A nanobody against a bacterial nucleotidyltransferase

The surface this nanobody covers is mostly helical: a patch of oily side chains, with an acidic residue on either side. It belongs to a bacterial protein of the nucleotidyltransferase family. All structures here are computed rather than measured, so read every effect on binding as a prediction.

The target: MNPAECIREHMPELRDEYLVSKIGIFGSYARGEANNASDVDVLVEFSRPVDLFHFISLQERLAEILGRKVDLATPRALKPLIKDQILREVLYL

The starting nanobody: QVQLVESGGGSVQAGGSLRLSCAASGSISSRDVMGWYRQAPGKQRELVAAILRNGGLYYADFVKGRFTISRDNAKNTVYLQMNSLKPEDTAVYYCKALVRDRGRRPRIRNYWGQGTQVTVSS

A model of the two together, with the target as the first chain:
Amino acid sequence: MNPAECIREHMPELRDEYLVSKIGIFGSYARGEANNASDVDVLVEFSRPVDLFHFISLQERLAEILGRKVDLATPRALKPLIKDQILREVLYL
Amino acid sequence: QVQLVESGGGSVQAGGSLRLSCAASGSISSRDVMGWYRQAPGKQRELVAAILRNGGLYYADFVKGRFTISRDNAKNTVYLQMNSLKPEDTAVYYCKALVRDRGRRPRIRNYWGQGTQVTVSS
Repeated sequence: MNPAECIREHMPELRDEYLVSKIGIFGSYARGEANNASDVDVLVEFSRPVDLFHFISLQERLAEILGRKVDLATPRALKPLIKDQILREVLYL
Repeated sequence: QVQLVESGGGSVQAGGSLRLSCAASGSISSRDVMGWYRQAPGKQRELVAAILRNGGLYYADFVKGRFTISRDNAKNTVYLQMNSLKPEDTAVYYCKALVRDRGRRPRIRNYWGQGTQVTVSS
């Protein structure tokens, strides 16, 4: 099952328990260049402010759901040089 | 299971120092994330400092270089050295750990200590 479908299946938990308001996949998986060893790049926005422990908890939960390493980011944390590219390529779920 | 036991709290005059300790026991690794929160009367609990899985350190903006977090891996103990204390630092300080369960079904667990009171008088 691809990462997008896995995340969609868990959307109620992510929304209700992890405060996710928007979530999408970018990077190699969004461009169709990923293989079975690729990390999954995930972009997230929250319905209210969260702290670092909450962010890490979500990243680890996503890795459990997907069975592989997840690189979790927020739009605010993106470096300016790559932010526009990522926002254009992201596949929101 | 993981147990977190804080110590080192107490009363001190403004400008003073305290060192908080959080001893972790049970199924916990030196790579698990640990840190400190605080809660002042009538306020929300807020993150103060943390040691991340990669060894990186996080400090809240209000710390402004006054606090230092460190870890003794041999003892699974995390410290918060608090210098230049101010009355607004008065709060209950809580240790927190984010632990990766090492069992058959890996899972992330959150553990809290019971807290230690820090009181800073002017």

Numbering runs sequentially along each chain, not by an antibody scheme. The target's Leu52, Phe53 and Ile56 form the oily patch, flanked by its Asp51 and Glu60. Every replacement is made in the binder, and each mutant is built on and compared with the running best, initially the starting nanobody.

Does Gly35Tyr leave binding intact? No, it is predicted to impair it severely. This CDR1 glycine only grazes the target's Phe53, and the mutant cannot be placed reliably. There may be no room for a ring.

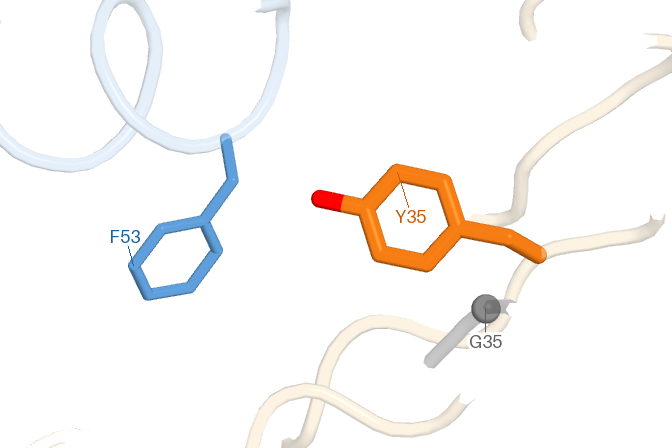
Gly35Tyr beside the target's Phe53, with old side chains gray, new ones orange and target residues blue. These views use one predicted model apiece and draw its polar contacts as dashes; the description keeps to bonds found in a majority of the models.

What is the binding outcome of Tyr58Met, Arg100Lys and Asn110Thr together? Heavily impaired binding is predicted. In the running best, CDR2's Tyr58 rests on the target's Leu52, while in CDR3 Arg100 forms a salt bridge with its Glu60 and Asn110 brushes its Ser57. The mutant has no dependable pose, and no single replacement can be blamed.

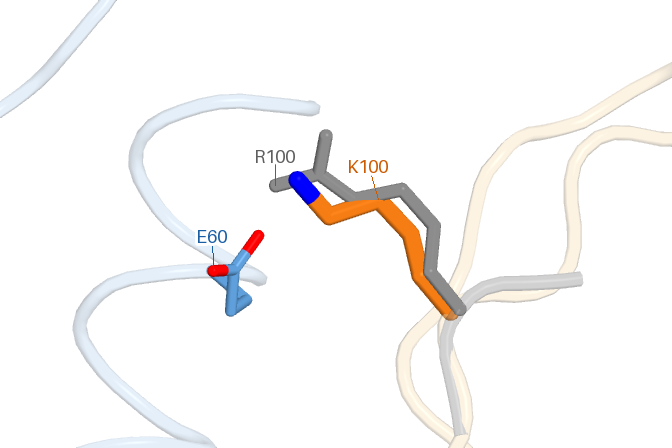
Arg100Lys overlaid on the earlier pose, with the target's Glu60.

Would Gly35Lys bind better or worse than the running best? Much worse, by prediction, with no settled position on the target. Lysine and tyrosine differ chemically but both dwarf glycine, which suggests that space beside the target's Phe53 is the problem.

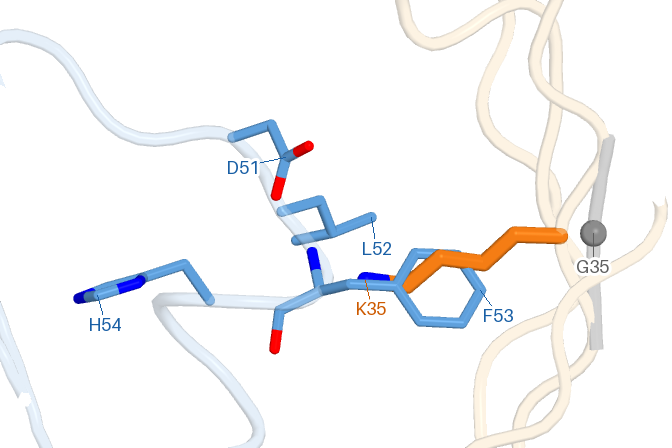
Gly35Lys overlaid on the earlier pose, with the target's Asp51, Leu52, Phe53 and His54.

Does binding survive Leu98Pro? Not intact: it is expected to weaken. Leu98, in CDR3, lies against the target's Phe53, Ile56 and Ser57, and the mutant's placement is uncertain. Proline has less reach and constrains the backbone, and either could matter.

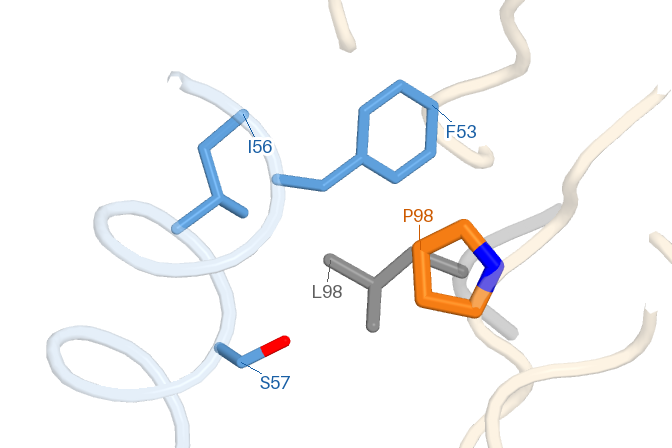
Leu98Pro overlaid on the earlier pose, with the target's Phe53, Ile56 and Ser57.

How does Tyr58Leu affect binding? The predicted loss is large, and no trustworthy pose emerges. Leucine is hydrophobic too, so covering the target's Leu52 seems to take something more, perhaps tyrosine's broad ring or its hydroxyl.

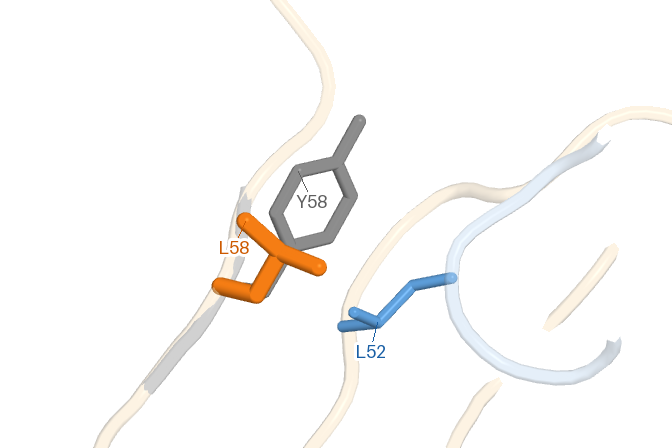
Tyr58Leu overlaid on the earlier pose, with the target's Leu52.

Would a mutant with Leu98Thr, Arg105Ala and Arg107His bind better or worse? Worse, in the prediction, and its position is unresolved. Threonine is shorter and more polar than the leucine on the oily patch, while both CDR3 arginines had skimmed the target's Glu64. Lost packing and lost positive charge are both plausible causes.

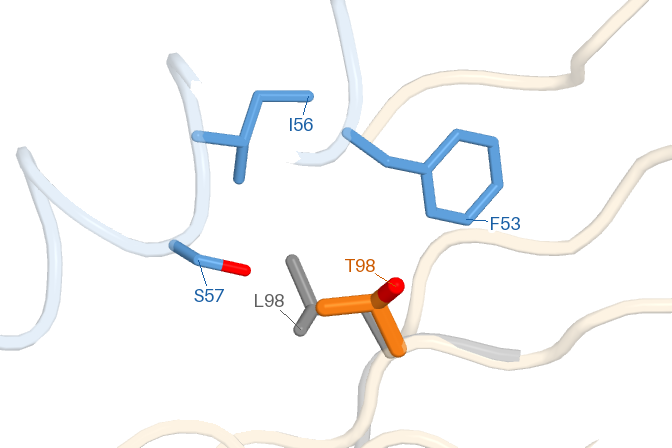
Leu98Thr overlaid on the earlier pose, with the target's Phe53, Ile56 and Ser57.

Does Arg53Tyr preserve binding? No, predicted binding falls. This CDR2 arginine makes only glancing contact with the target's Glu60, yet the mutant cannot be positioned with confidence. A positive charge near that acid may help even without close contact.

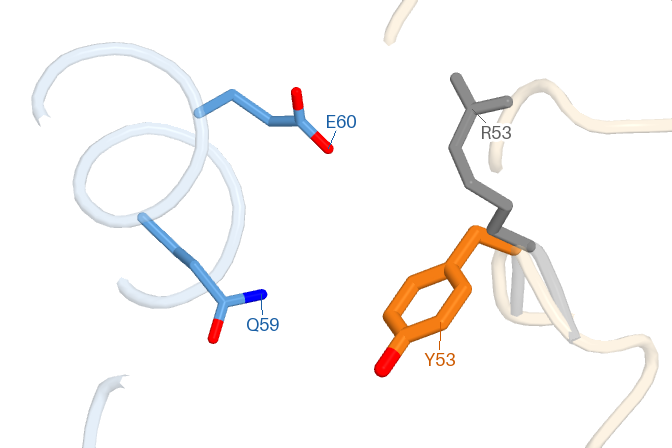
Arg53Tyr overlaid on the earlier pose, with the target's Gln59 and Glu60.

What comes of combining Ala50Ser, Arg100Lys and Asn110Gly? Modelled binding drops sharply, leaving no reliable pose. Serine puts a hydroxyl where CDR2's Ala50 met the target's Phe53, lysine alters the partner of its Glu60, and glycine removes a light touch on its Ser57. These effects cannot be separated.

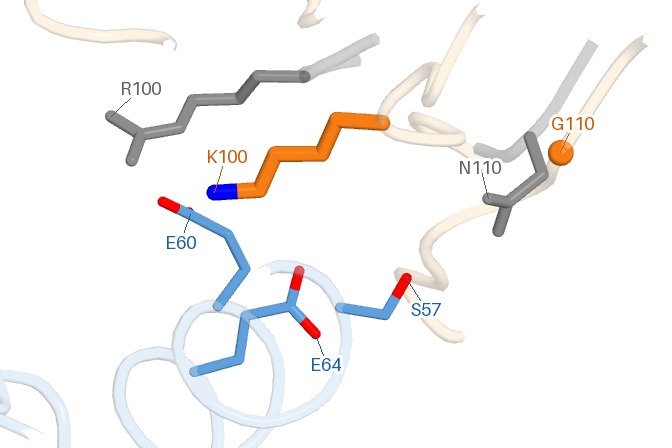
Arg100Lys and Asn110Gly with the target's Ser57, Glu60 and Glu64.

Would Ile108Ala bind better or worse than the running best? Better, according to the prediction. This CDR3 position keeps its contact with the target's Glu60 and gains a backbone hydrogen bond to its Glu64. The smaller side chain probably lets the loop settle against the helix. This mutant becomes the running best.

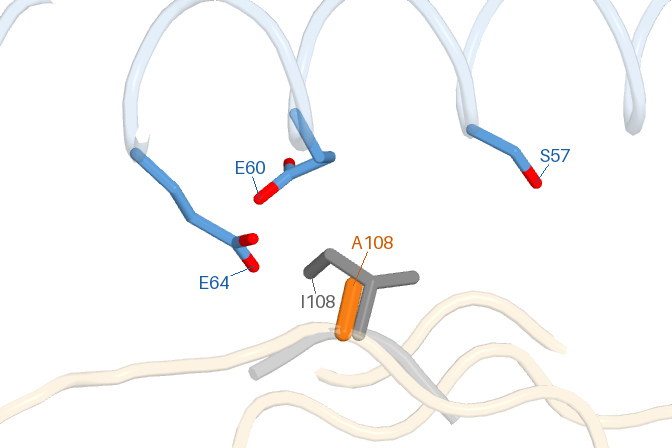
Ile108Ala with the target's Ser57, Glu60 and Glu64.

Do Met34Phe, Leu52Phe and Arg107Asn leave binding intact? No, the computed loss is severe. The binder's Met34 and Leu52 only skim the oily patch, and its Arg107 lies against the target's Glu64, close to the like-charged Arg61. With no credible pose for the mutant, crowding by the rings and loss of the arginine both remain possible explanations.

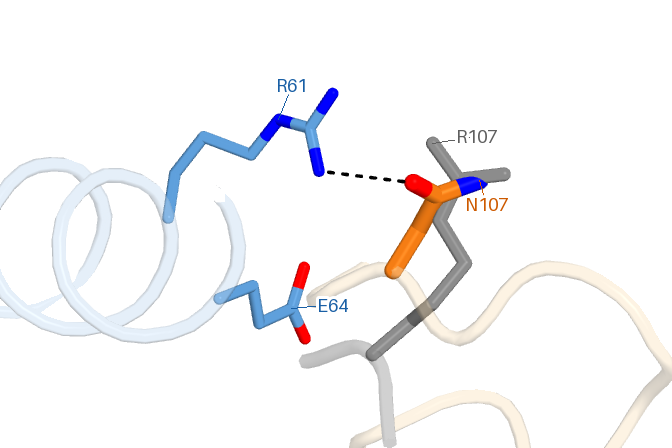
Arg107Asn with the target's Arg61 and Glu64.

What does Val33Ile do to binding? It is predicted to impair it. In CDR1, valine touches the target's Phe53 and Ile56, whereas isoleucine touches Phe53 and Ser57. The binder's Ala108 also loses its hydrogen bond, and its Arg107 no longer sits near the target's Arg61. In this setting, the extra carbon seems to shift the fit.

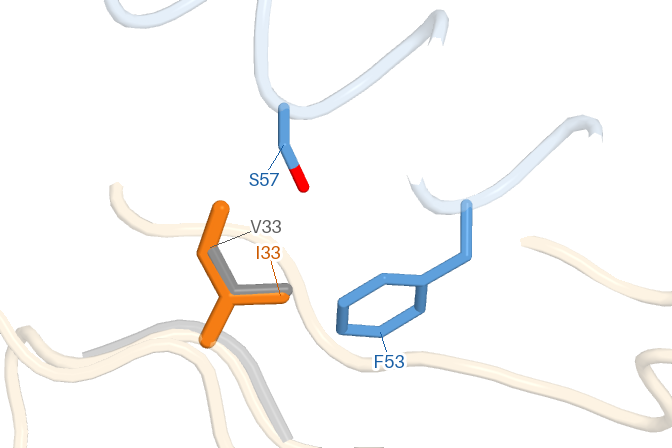
Val33Ile with the target's Phe53 and Ser57, the old binder overlaid on the new pose.

Would Arg100Lys with Tyr58Phe and Leu98Val bind better or worse? Far worse, by prediction, with no clear placement. Each replacement is conservative, but together they remove a hydroxyl near the target's Leu52, shorten a side chain on the oily patch and alter the salt-bridge partner of its Glu60. Which matters most is unknown.

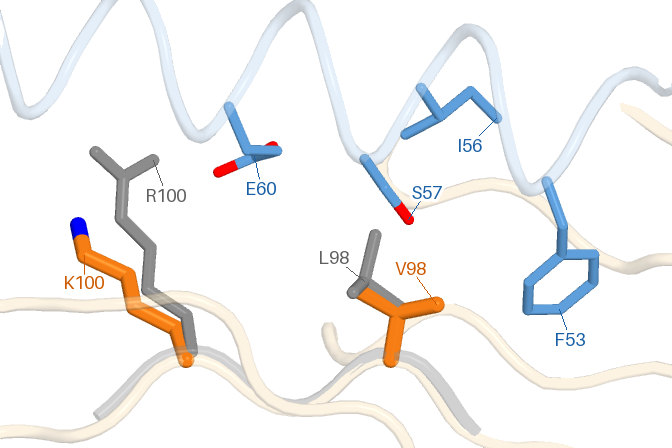
Leu98Val and Arg100Lys overlaid on the earlier pose, with the target's Phe53, Ile56, Ser57 and Glu60.

Do Arg31Ile, Val33Ile and Pro106Gly together leave binding intact? Yes, and they are predicted to improve it. Ile33 now spans the target's Leu52, Phe53 and Ile56. Position 31 has no steady contact before or after, and position 106 still only brushes the target's Glu64. The binder's Arg100 gains a salt bridge to Glu64, and its Asp32 comes up against the like-charged Glu60. Meanwhile its Arg53 loses a bridge to Glu60, and its Leu98 leaves the target's Phe53. Since Val33Ile alone was unfavorable, its companions evidently matter, perhaps by changing loop shape. All three are carried forward.

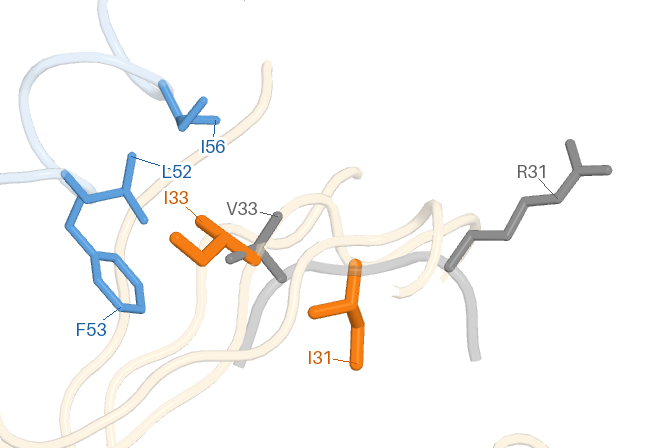
Val33Ile and Arg31Ile with the target's Leu52, Phe53 and Ile56.

What is the effect of Asn110His? A steep fall in predicted binding. Asn110 by now forms a hydrogen bond with the target's Ser57, whereas histidine merely grazes that serine and Phe53. The backbone bond from the binder's Ala108 goes too, suggesting that the bulkier ring unseats this part of CDR3.

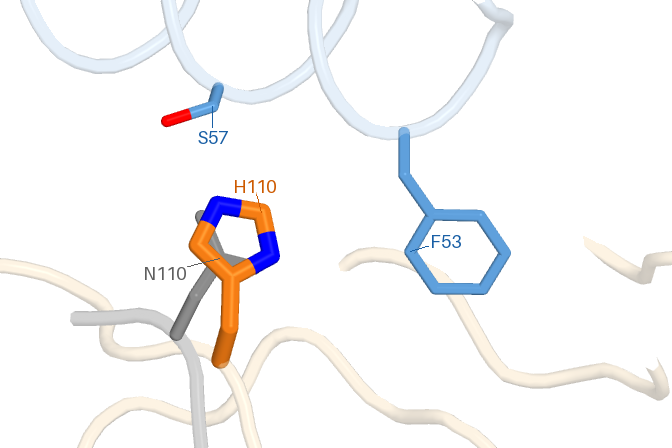
Asn110His with the target's Phe53 and Ser57.

Would Ile33Tyr, Tyr58Ile and Arg107Tyr together bind better or worse? Much worse is the prediction, and the pose is undetermined. Two replacements reshape the cover over the oily patch. The third removes an arginine that now forms salt bridges with the target's Glu13 and Glu17 and a hydrogen bond with its Tyr18. Any of them could be costly.

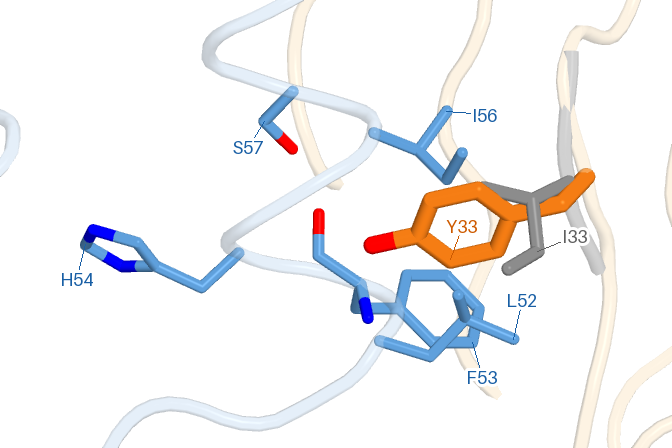
Ile33Tyr overlaid on the earlier pose, with the target's Leu52, Phe53, Ile56 and Ser57.

Does Asp32Phe keep binding intact? Yes, and predicted binding improves. This CDR1 aspartate presses against the target's Glu60, acid against acid. Phenylalanine keeps the contact without the repulsion, which apparently outweighs the loss of the salt bridge between the binder's Arg100 and Glu60. This is the new running best.

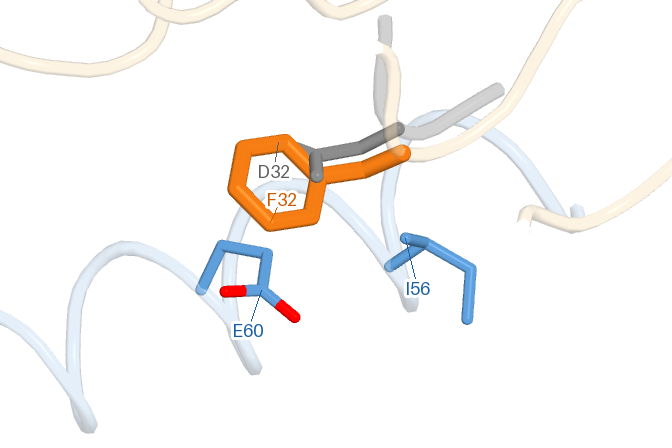
Asp32Phe with the target's Ile56 and Glu60.

How does binding fare with Phe32Leu? It is expected to weaken. Leucine still touches the target's Glu60 and the binder's Arg100 regains its bridge there, but the binder's Leu98 loses contact with that glutamate. Both side chains at 32 are uncharged, so the ring's size or shape probably contributes something of its own.

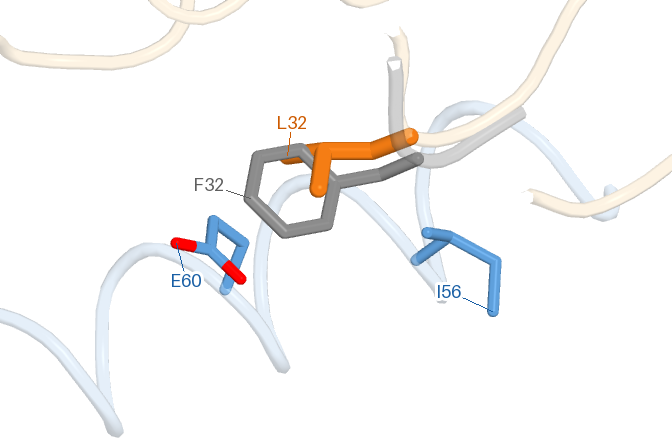
Phe32Leu with the target's Ile56 and Glu60.

Would Lys96Met bind better or worse than the running best? Worse, as modelled. Either side chain at this CDR3 position lies against the target's Phe53. With methionine, the binder's Leu98 regains contact with that ring, but its Leu47 moves from Phe53 to the target's Asp51, and its Asn110 loses the hydrogen bond to Ser57. Lysine may help hold its neighbors in register.

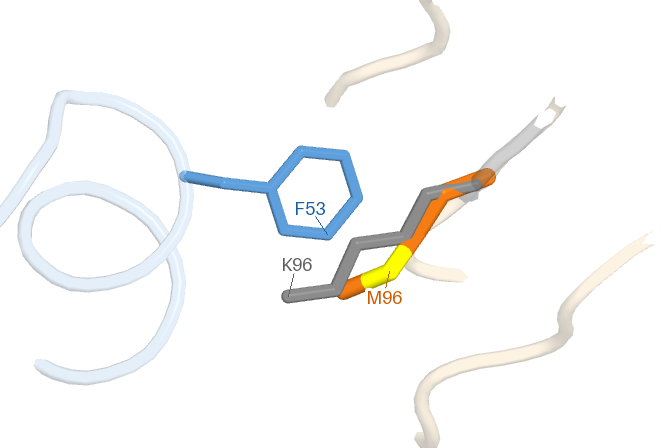
Lys96Met with the target's Phe53.

The best design overall carries Arg31Ile, Asp32Phe, Val33Ile, Pro106Gly and Ile108Ala. It is predicted to bind far better than the starting nanobody, with a confidently modelled interface.

Its sequence: QVQLVESGGGSVQAGGSLRLSCAASGSISSIFIMGWYRQAPGKQRELVAAILRNGGLYYADFVKGRFTISRDNAKNTVYLQMNSLKPEDTAVYYCKALVRDRGRRGRARNYWGQGTQVTVSS

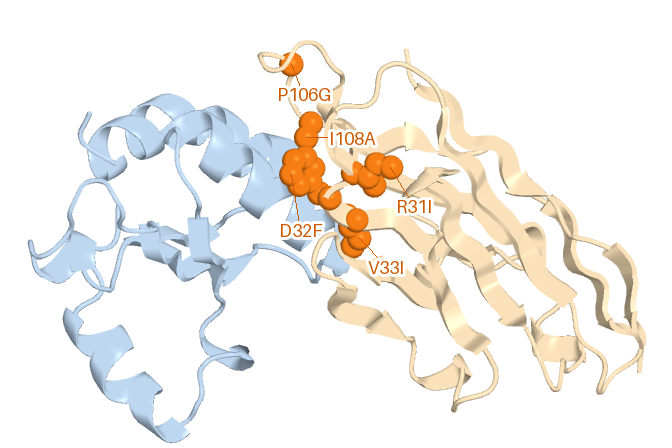
The final complex, target pale blue and binder pale orange, with side chains that differ from the start as orange spheres.

What does this target want from a binder? The predictions favor a close-fitting cover for its oily patch. The binder's Tyr37, Leu47 and Lys96 surround the target's Phe53, with Tyr37 also hydrogen bonding to its Asp51. The binder's Tyr58 covers the target's Leu52, and leucines at binder positions 52 and 98 meet its Ile56. Ile33 reaches all three patch residues, though it is favored only alongside Arg31Ile and Pro106Gly.

Around the patch, the predictions favor an aromatic ring at binder position 32 against the target's Glu60, Asn110 bonded to its Ser57, and a small Ala108 whose backbone reaches its Glu64. The binder's Arg100 pairs with Glu64 too, and its Arg107 with the target's Glu13 and Glu17, although neither arginine was replaced alone. The modelled results argue against bulk at binder position 35, an acid or leucine at 32, tyrosine at 53, leucine at 58, methionine at 96, proline at 98 and histidine at 110.